Designing a minibinder against an MmcQ/YjbR family protein

The target is an MmcQ/YjbR family DNA-binding protein from Chloroflexota, and the sequence used here may be a single domain of it. The site is mostly helical, with a few loops, and mixes hydrophobic side chains with many acidic ones.

Target sequence: MPESPRPTPRKKATPKPPTDPFERARLLCLAFPEVIERPSHGEPAFFVKGKLFVTFSVDHHHDGEEALWIKAAPGVQEMLIDDDPEHYYRPPYVGPSGGVAARMNRKAIPWEDIEALIRDAWMLAAPKRLVATLPPPDD

The starting binder, 75 residues long: SRLRRLFLRFFRRQLREFPDQPDLRDAVEPPLDRGDSEELIDRAERYLDSHPEADPAVRKFVEHFVEALRVFRGR

In silico complex, binder last:
Amino acid sequence: MPESPRPTPRKKATPKPPTDPFERARLLCLAFPEVIERPSHGEPAFFVKGKLFVTFSVDHHHDGEEALWIKAAPGVQEMLIDDDPEHYYRPPYVGPSGGVAARMNRKAIPWEDIEALIRDAWMLAAPKRLVATLPPPDD
Amino acid sequence: SRLRRLFLRFFRRQLREFPDQPDLRDAVEPPLDRGDSEELIDRAERYLDSHPEADPAVRKFVEHFVEALRVFRGR
């Protein structure tokens, strides 16, 4: 029998995400192993073992949008833009090497997909040994 | 996952940009139709191995999509 019963019932197992889309994205990035947040060109950026995988574009000075710039596998940028040009575009700097931008200043942000893209970005940047510690995705 | 299924559909559409590649389509369309990423990777790699003289653009296309499929598997 437990020696110290819980004083109150636990709330939902999945707490409500932040209303601010950049704060929501920050929590998603920081949930992965060994992620460090530090500025890159004056904007928040997220690294694993010194490799950048997500940058925020919050101040509009870079390309006139509010977005996440997400490291992506070859072909994924083109796929996302073809499928959903309202939410995805080719950012400067990382766009020519395959990174994709996901707009944070639009309606109906596709969070389920963005969460998966952030996971994929971390996996691309992280060493294989660290990737192997992550549980496999559900089928 | 949703992104993996979307990517496989996108790959199928991009395959139409290579109309003169029946050996490629024969290799990859059956696993595409089944949504079988493991078989797709295997067959795409066997295509690359058996067609070293294929158009470099075709080879790069296949190599890039195999790389992306491996990420979707979580490897």

The binder's first helix lies against the target's Val76, Met79, Ala116 and Leu117 and the nearby acids Asp82, Asp83 and Asp113. Its fourth helix meets the target's Pro74, Val76, Asp120 and Leu124. Every structure here comes from a model, and every effect on binding is computed from those structures, not measured. Each trial mutates the binder and is compared with the parent sequence, the best design up to that point.

The first trial changes leucine 6 to valine. Leu6 sits in the first helix, against the target's Met79 and Asp83. The modelled interaction gets much weaker, and the binder no longer has a reliable placement. Valine is shorter and branches close to the backbone, so it probably reaches Met79 poorly and suits the helix less well.

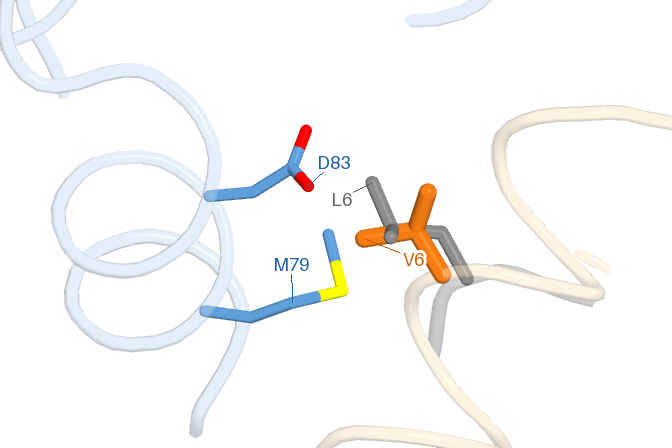
Leucine 6 to valine near the target's Met79 and Asp83, with the old side chain in gray, the new one in orange and target residues in blue. Throughout, dashed lines are the polar contacts of just the one model drawn; the description keeps to bonds found in a majority of the models.

Trial 2 changes arginine 2 to asparagine. Arg2 rests on the target's Asp113 and forms a salt bridge with it. This variant is predicted to bind far worse, with no dependable pose. A short, neutral amide cannot make that salt bridge, which suggests that charge and reach matter here.

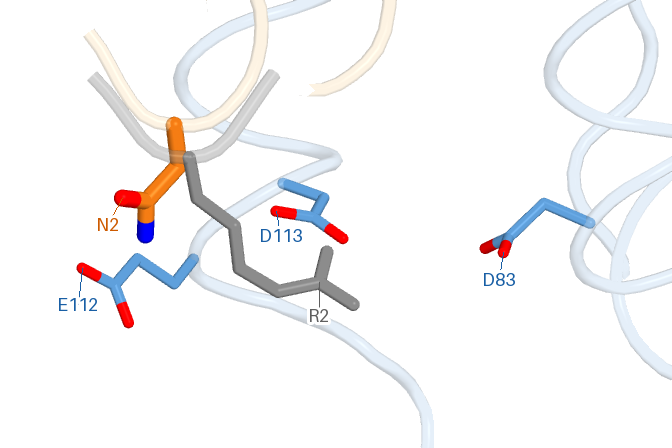
Arginine 2 to asparagine, laid onto the parent's pose, with the target's Asp83, Glu112 and Asp113.

Trial 3 takes leucine 6 to arginine, again replacing the side chain that touches the target's Met79 and Asp83. The result is inferior by the score. Arg6 forms salt bridges with the target's Asp83 and Asp113, and the binder's Arg13 also pairs with Asp83. But position 6 stops packing against Met79, and the added charge pairs apparently do not make up for that.

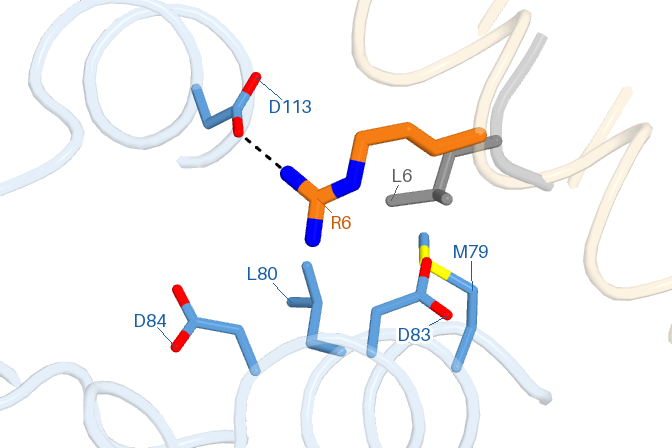
Leucine 6 to arginine among the target's Met79, Leu80, Asp83, Asp84 and Asp113.

In trial 4, alanine 68 goes to leucine. Ala68, in the fourth helix, only grazes the target's Ala73, Pro74 and Val76. By the model, the variant is much less likely to bind, and no convincing pose emerges. A light contact need not mean spare room: the helix may lie too close to the target for a larger side chain.

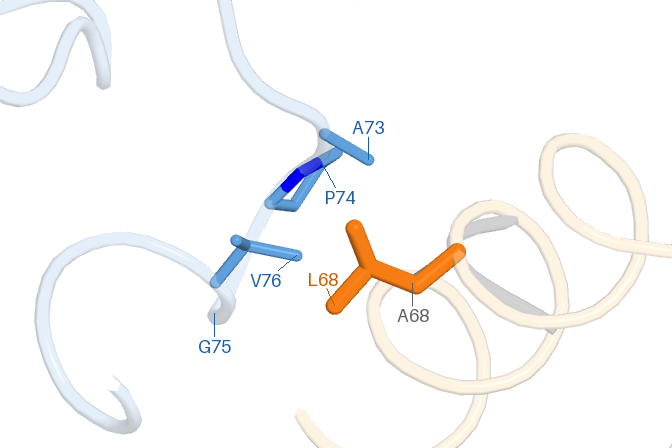
Alanine 68 to leucine, laid onto the parent's pose, beside the target's Ala73, Pro74, Gly75 and Val76.

Trial 5 combines phenylalanine 10 to isoleucine, alanine 68 to isoleucine and phenylalanine 72 to tryptophan. Phe10 lies on the target's Glu78 and Met79, Ala68 skims the patch around Pro74, and Phe72 touches Val76. The modelled interaction weakens. The binder adopts a different pose, with Ile10 on the target's Met79 and Asp83, Ile68 on Met79, and Trp72 without a lasting contact. Extra bulk at 68 could force that shift, though the three effects cannot be separated.

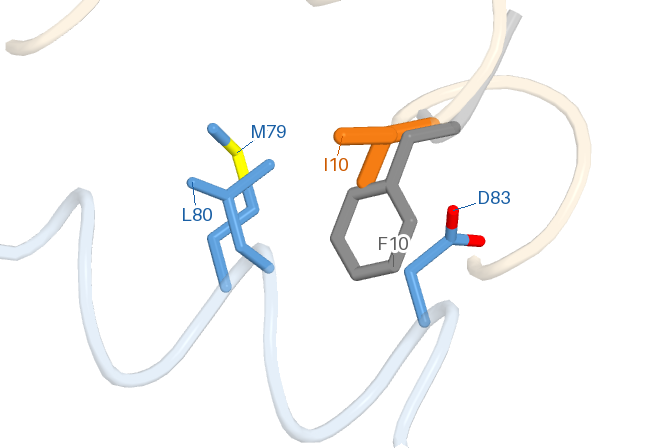
Phenylalanine 10 to isoleucine, with the old binder laid onto the new pose, near the target's Met79, Leu80 and Asp83.

Trial 6 changes arginine 73 to methionine, at a fourth-helix position with no consistent target contact. The variant is predicted to bind better and becomes the parent sequence. Met73 makes no consistent contact either, so the interface does not explain the gain.

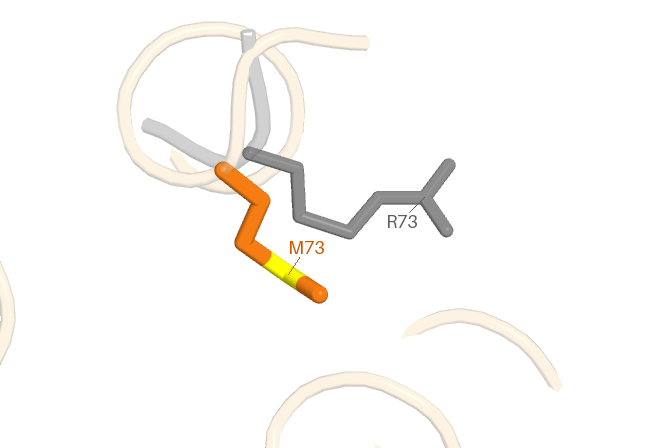
Arginine 73 to methionine, with no target residue close enough to be drawn.

Trial 7 turns phenylalanine 10 to asparagine. In the current parent, its ring covers the target's Glu78, Met79 and Asp82. The modelled interaction becomes far weaker, and the pose is uncertain. A small polar side chain probably cannot replace the broad surface that the ring lays over Met79 and its neighbours.

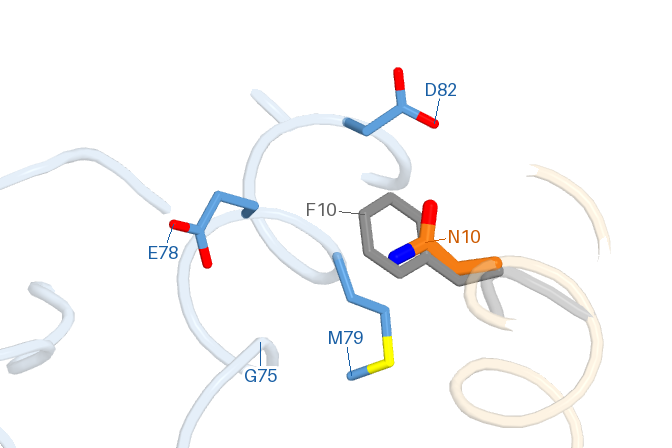
Phenylalanine 10 to asparagine beside the target's Gly75, Glu78, Met79 and Asp82.

Trial 8 brings together leucine 6 to methionine, glutamate 67 to isoleucine and arginine 75 to lysine. Leu6 contacts the target's Met79 and Asp83, Glu67 rests on Pro74, and Arg75, at the binder's tail, brushes Met123. Predicted binding is about the same, so the parent stays. Each new residue keeps its predecessor's contacts. Methionine plausibly supplies the same nonpolar reach as leucine.

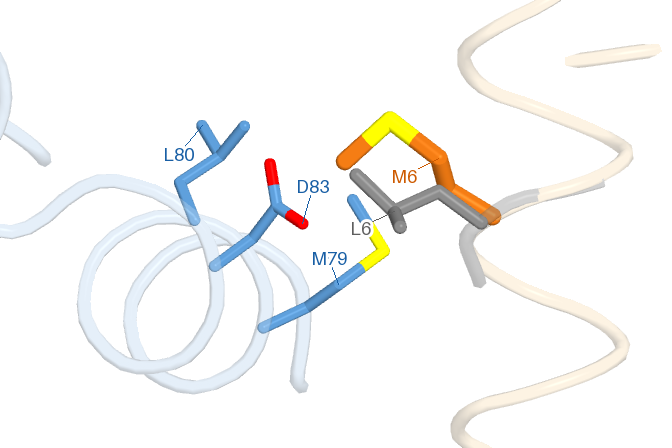
Leucine 6 to methionine next to the target's Met79, Leu80 and Asp83.

Trial 9 tries alanine 68 to leucine on the parent that carries Met73. The alanine still makes only glancing contact with the target's Ala73, Pro74 and Val76. The variant is far inferior by the score and has no trustworthy pose. Seeing this in both backgrounds strengthens the inference that space here is tight.

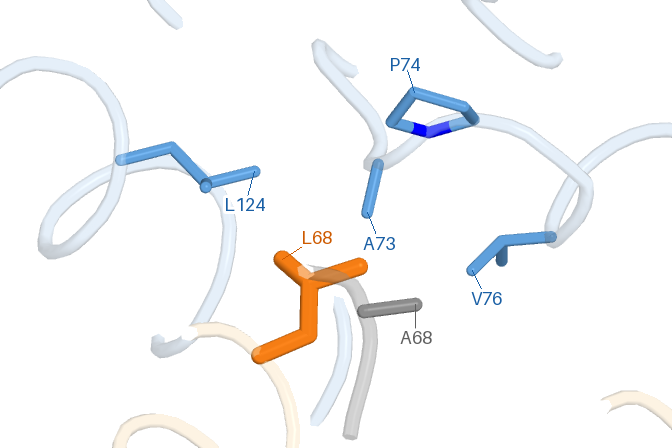
Alanine 68 to leucine with the target's Ala73, Pro74, Val76 and Leu124.

Trial 10 changes leucine 6 to isoleucine, histidine 64 to valine and valine 71 to phenylalanine. Leu6 meets the target's Met79 and Asp83, His64 meets Pro74, and Val71 meets Asp120 and Leu124. The model makes this variant much less likely to bind. All three positions keep their partners, Phe71 adds the target's Ala73, and the binder's Arg9 pairs with Asp83. However, the binder's Arg2 loses a salt bridge to Asp83, and its Phe7 comes off the target's Gly75 and Val76. The bulky ring may prop the interface open, but any of the mutations could contribute.

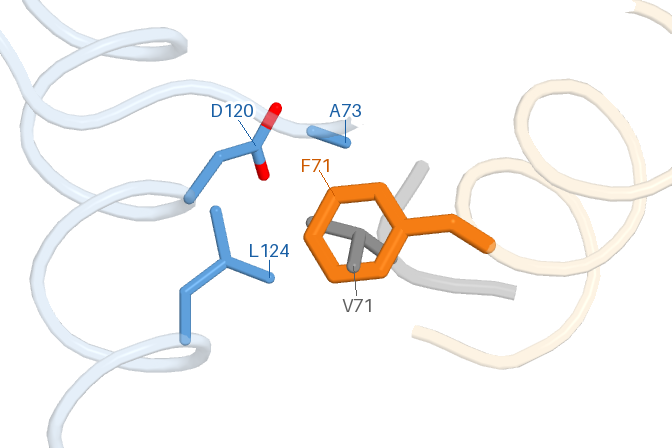
Valine 71 to phenylalanine near the target's Ala73, Asp120 and Leu124.

Trial 11 takes valine 71 to asparagine, replacing the nonpolar group that sits against the target's Asp120 and Leu124. Predicted binding is far worse. Asn71 hydrogen-bonds to the backbone of Asp120 and still touches Leu124, while the binder's Phe7 loses the target's Val76. The hydrogen bond probably fails to repay the cost of stripping water from an amide.

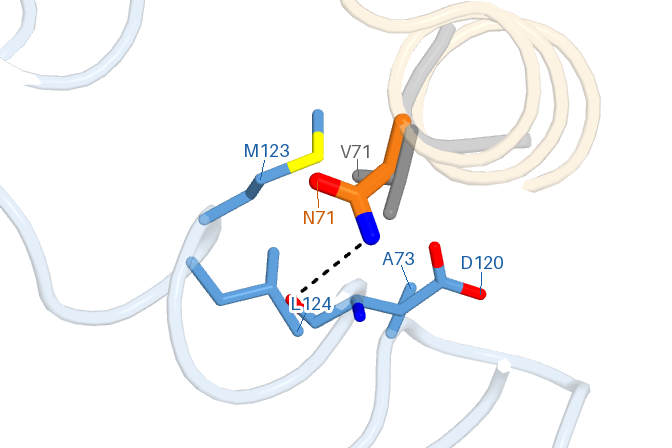
Valine 71 to asparagine with the target's Ala73, Asp120, Met123 and Leu124.

Trial 12 combines leucine 6 to lysine, phenylalanine 10 to tyrosine and histidine 64 to aspartate. Leu6 lies on the target's Met79 and Asp83, Phe10 on Glu78, Met79 and Asp82, and His64 on Pro74. The modelled interaction gets stronger, and all three mutations enter the parent sequence. Lys6 keeps leucine's packing and adds salt bridges to the target's Asp83 and Asp113, while Tyr10 and Asp64 retain the old contacts. The binder's Arg2 trades its salt bridge with Asp83 for packing and a salt bridge with the target's Glu112. Lysine seems to offer both a nonpolar stem for Met79 and a charged tip for the acids, where arginine delivered only the charge pairs. Still, the gain belongs to the three together.

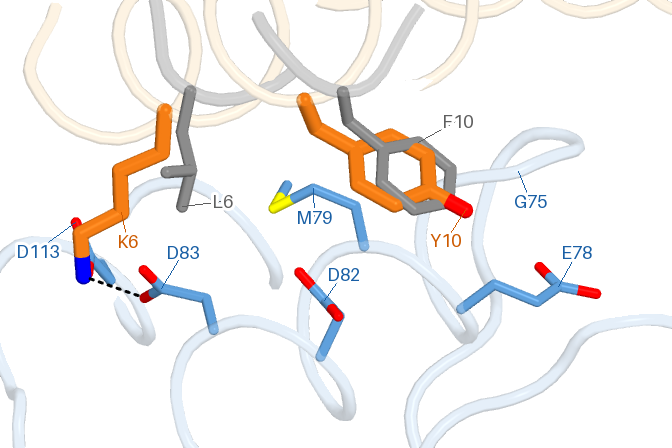
Phenylalanine 10 to tyrosine and leucine 6 to lysine, with the target's Gly75, Glu78, Met79, Asp82, Asp83 and Asp113.

Trial 13 changes leucine 3 to methionine, lysine 6 to methionine and glutamate 67 to phenylalanine. Leu3 sits on the target's Ala116 and Leu117, Lys6 touches Met79 and pairs with Asp83 and Asp113, and Glu67 rests on Pro74. The variant is less likely to bind, by the model. Met3 swaps Ala116 for Asp113, Met6 packs without salt bridges, and Phe67 spreads onto the target's Ala73 and Leu124. The binder's Arg2 also loses Glu112, and its Phe7 loses Val76. The missing charge pairs are a plausible cause, though not an isolated one.

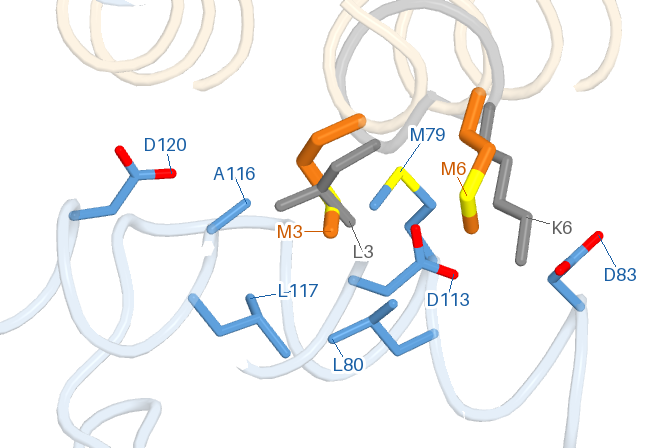
Leucine 3 to methionine and lysine 6 to methionine, among the target's Met79, Leu80, Asp83, Asp113, Ala116, Leu117 and Asp120.

Trial 14 takes leucine 3 to phenylalanine, at the contact with the target's Ala116 and Leu117. This design is predicted to bind worse. The ring keeps both partners and reaches the target's Met79 and Asp113 too. The binder's Phe72 gains Asp120, but its Tyr10 loses Asp82. The larger side chain may nudge the first helix out of its preferred seat.

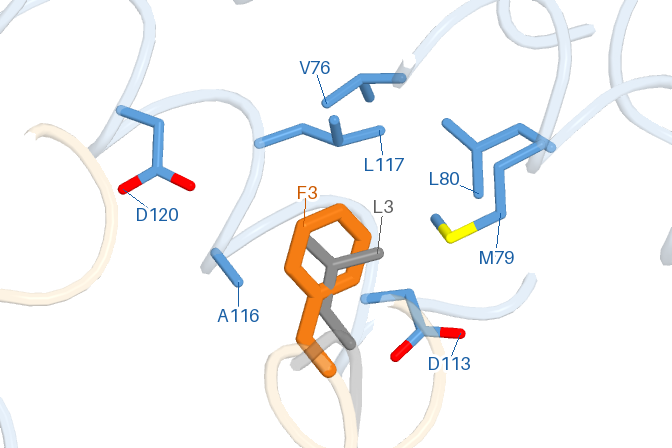
Leucine 3 to phenylalanine, surrounded by the target's Val76, Met79, Leu80, Asp113, Ala116, Leu117 and Asp120.

In trial 15, serine 1 goes to threonine. Ser1 lightly touches the target's Asp138 and Asp139. By the score, the variant is inferior. Thr1 has no persistent contact, and the binder's Phe72 slips off the target's Val76. These small changes offer no clear explanation.

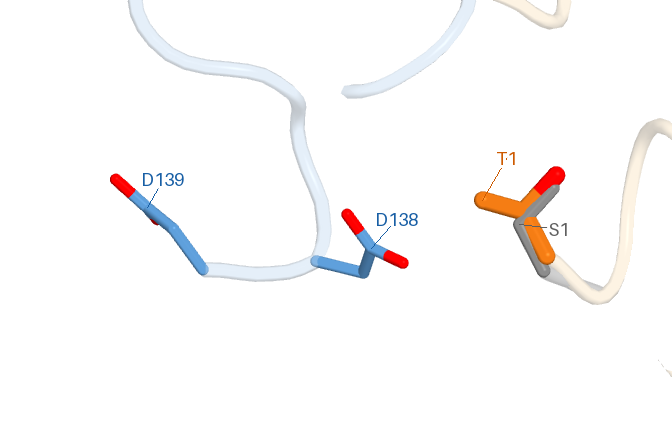
Serine 1 to threonine near the target's Asp138 and Asp139.

Trial 16 changes phenylalanine 72 to methionine, replacing the ring that leans on the target's Val76. The modelled interaction strengthens, and Met72 is carried forward. It only brushes the target's Val76, Asp120 and Pro137, and the binder's Arg2 loses its salt bridge with Glu112. The contacts do not account for the gain, though a flexible chain may fit this edge more easily than a ring.

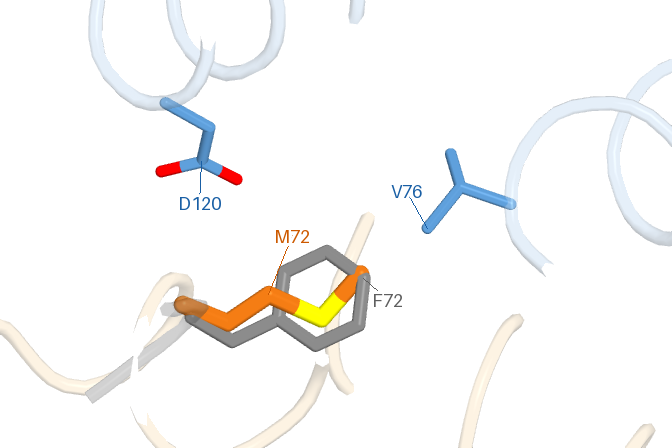
Phenylalanine 72 to methionine beside the target's Val76 and Asp120.

Trial 17 combines arginine 13 to lysine, proline 30 to glutamate and serine 50 to glutamate. Arg13 forms a salt bridge with the target's Asp82, while Pro30 and Ser50, in the second and third helices, have no regular target contact. Predicted binding is essentially unchanged, and the parent is kept. Lys13 preserves the salt bridge and neither glutamate engages the target, so either positive residue seems to serve at 13.

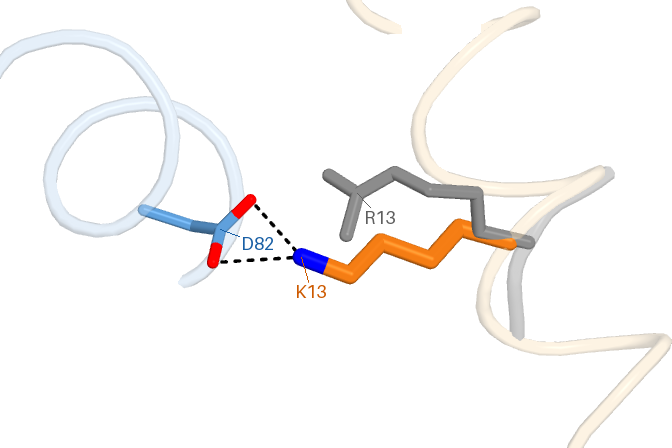
Arginine 13 to lysine with the target's Asp82.

The best design overall is the one from trial 16, carrying Lys6, Tyr10, Asp64, Met72 and Met73. It is predicted to bind far better than the starting binder, and the model is confident in its interface.

Final sequence: SRLRRKFLRYFRRQLREFPDQPDLRDAVEPPLDRGDSEELIDRAERYLDSHPEADPAVRKFVEDFVEALRVMMGR

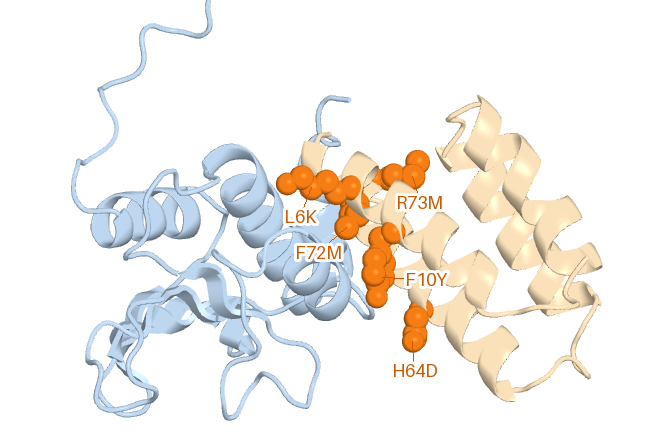
The whole final complex, with the target in pale blue, the binder in pale orange and the side chains that differ from the start as orange spheres.

The predictions favor a first helix that covers the target's hydrophobic patch and meets the surrounding acids with positive charges. The binder's Leu3 sits on the target's Ala116 and Leu117, Phe7 on Val76 and Met79, and an aromatic ring at 10 on Glu78, Met79 and Asp82. Around them, the binder's Arg2 pairs with the target's Asp113, Arg4 with Asp139, and arginine or lysine at 13 with Asp82. Position 6 appears to need enough reach to pack on Met79, and the best design uses lysine there, which also pairs with Asp83 and Asp113.

On the fourth helix, the predictions favor alanine at 68, a compact nonpolar valine at 71 against the target's Asp120 and Leu124, and methionine at 72 and 73, with Asp64 and Glu67 resting on the target's Pro74. They argue against bulk at 3 and 68, asparagine at 2, 10 or 71, valine at 6 and threonine at 1, and against giving up hydrophobic packing for an extra salt bridge.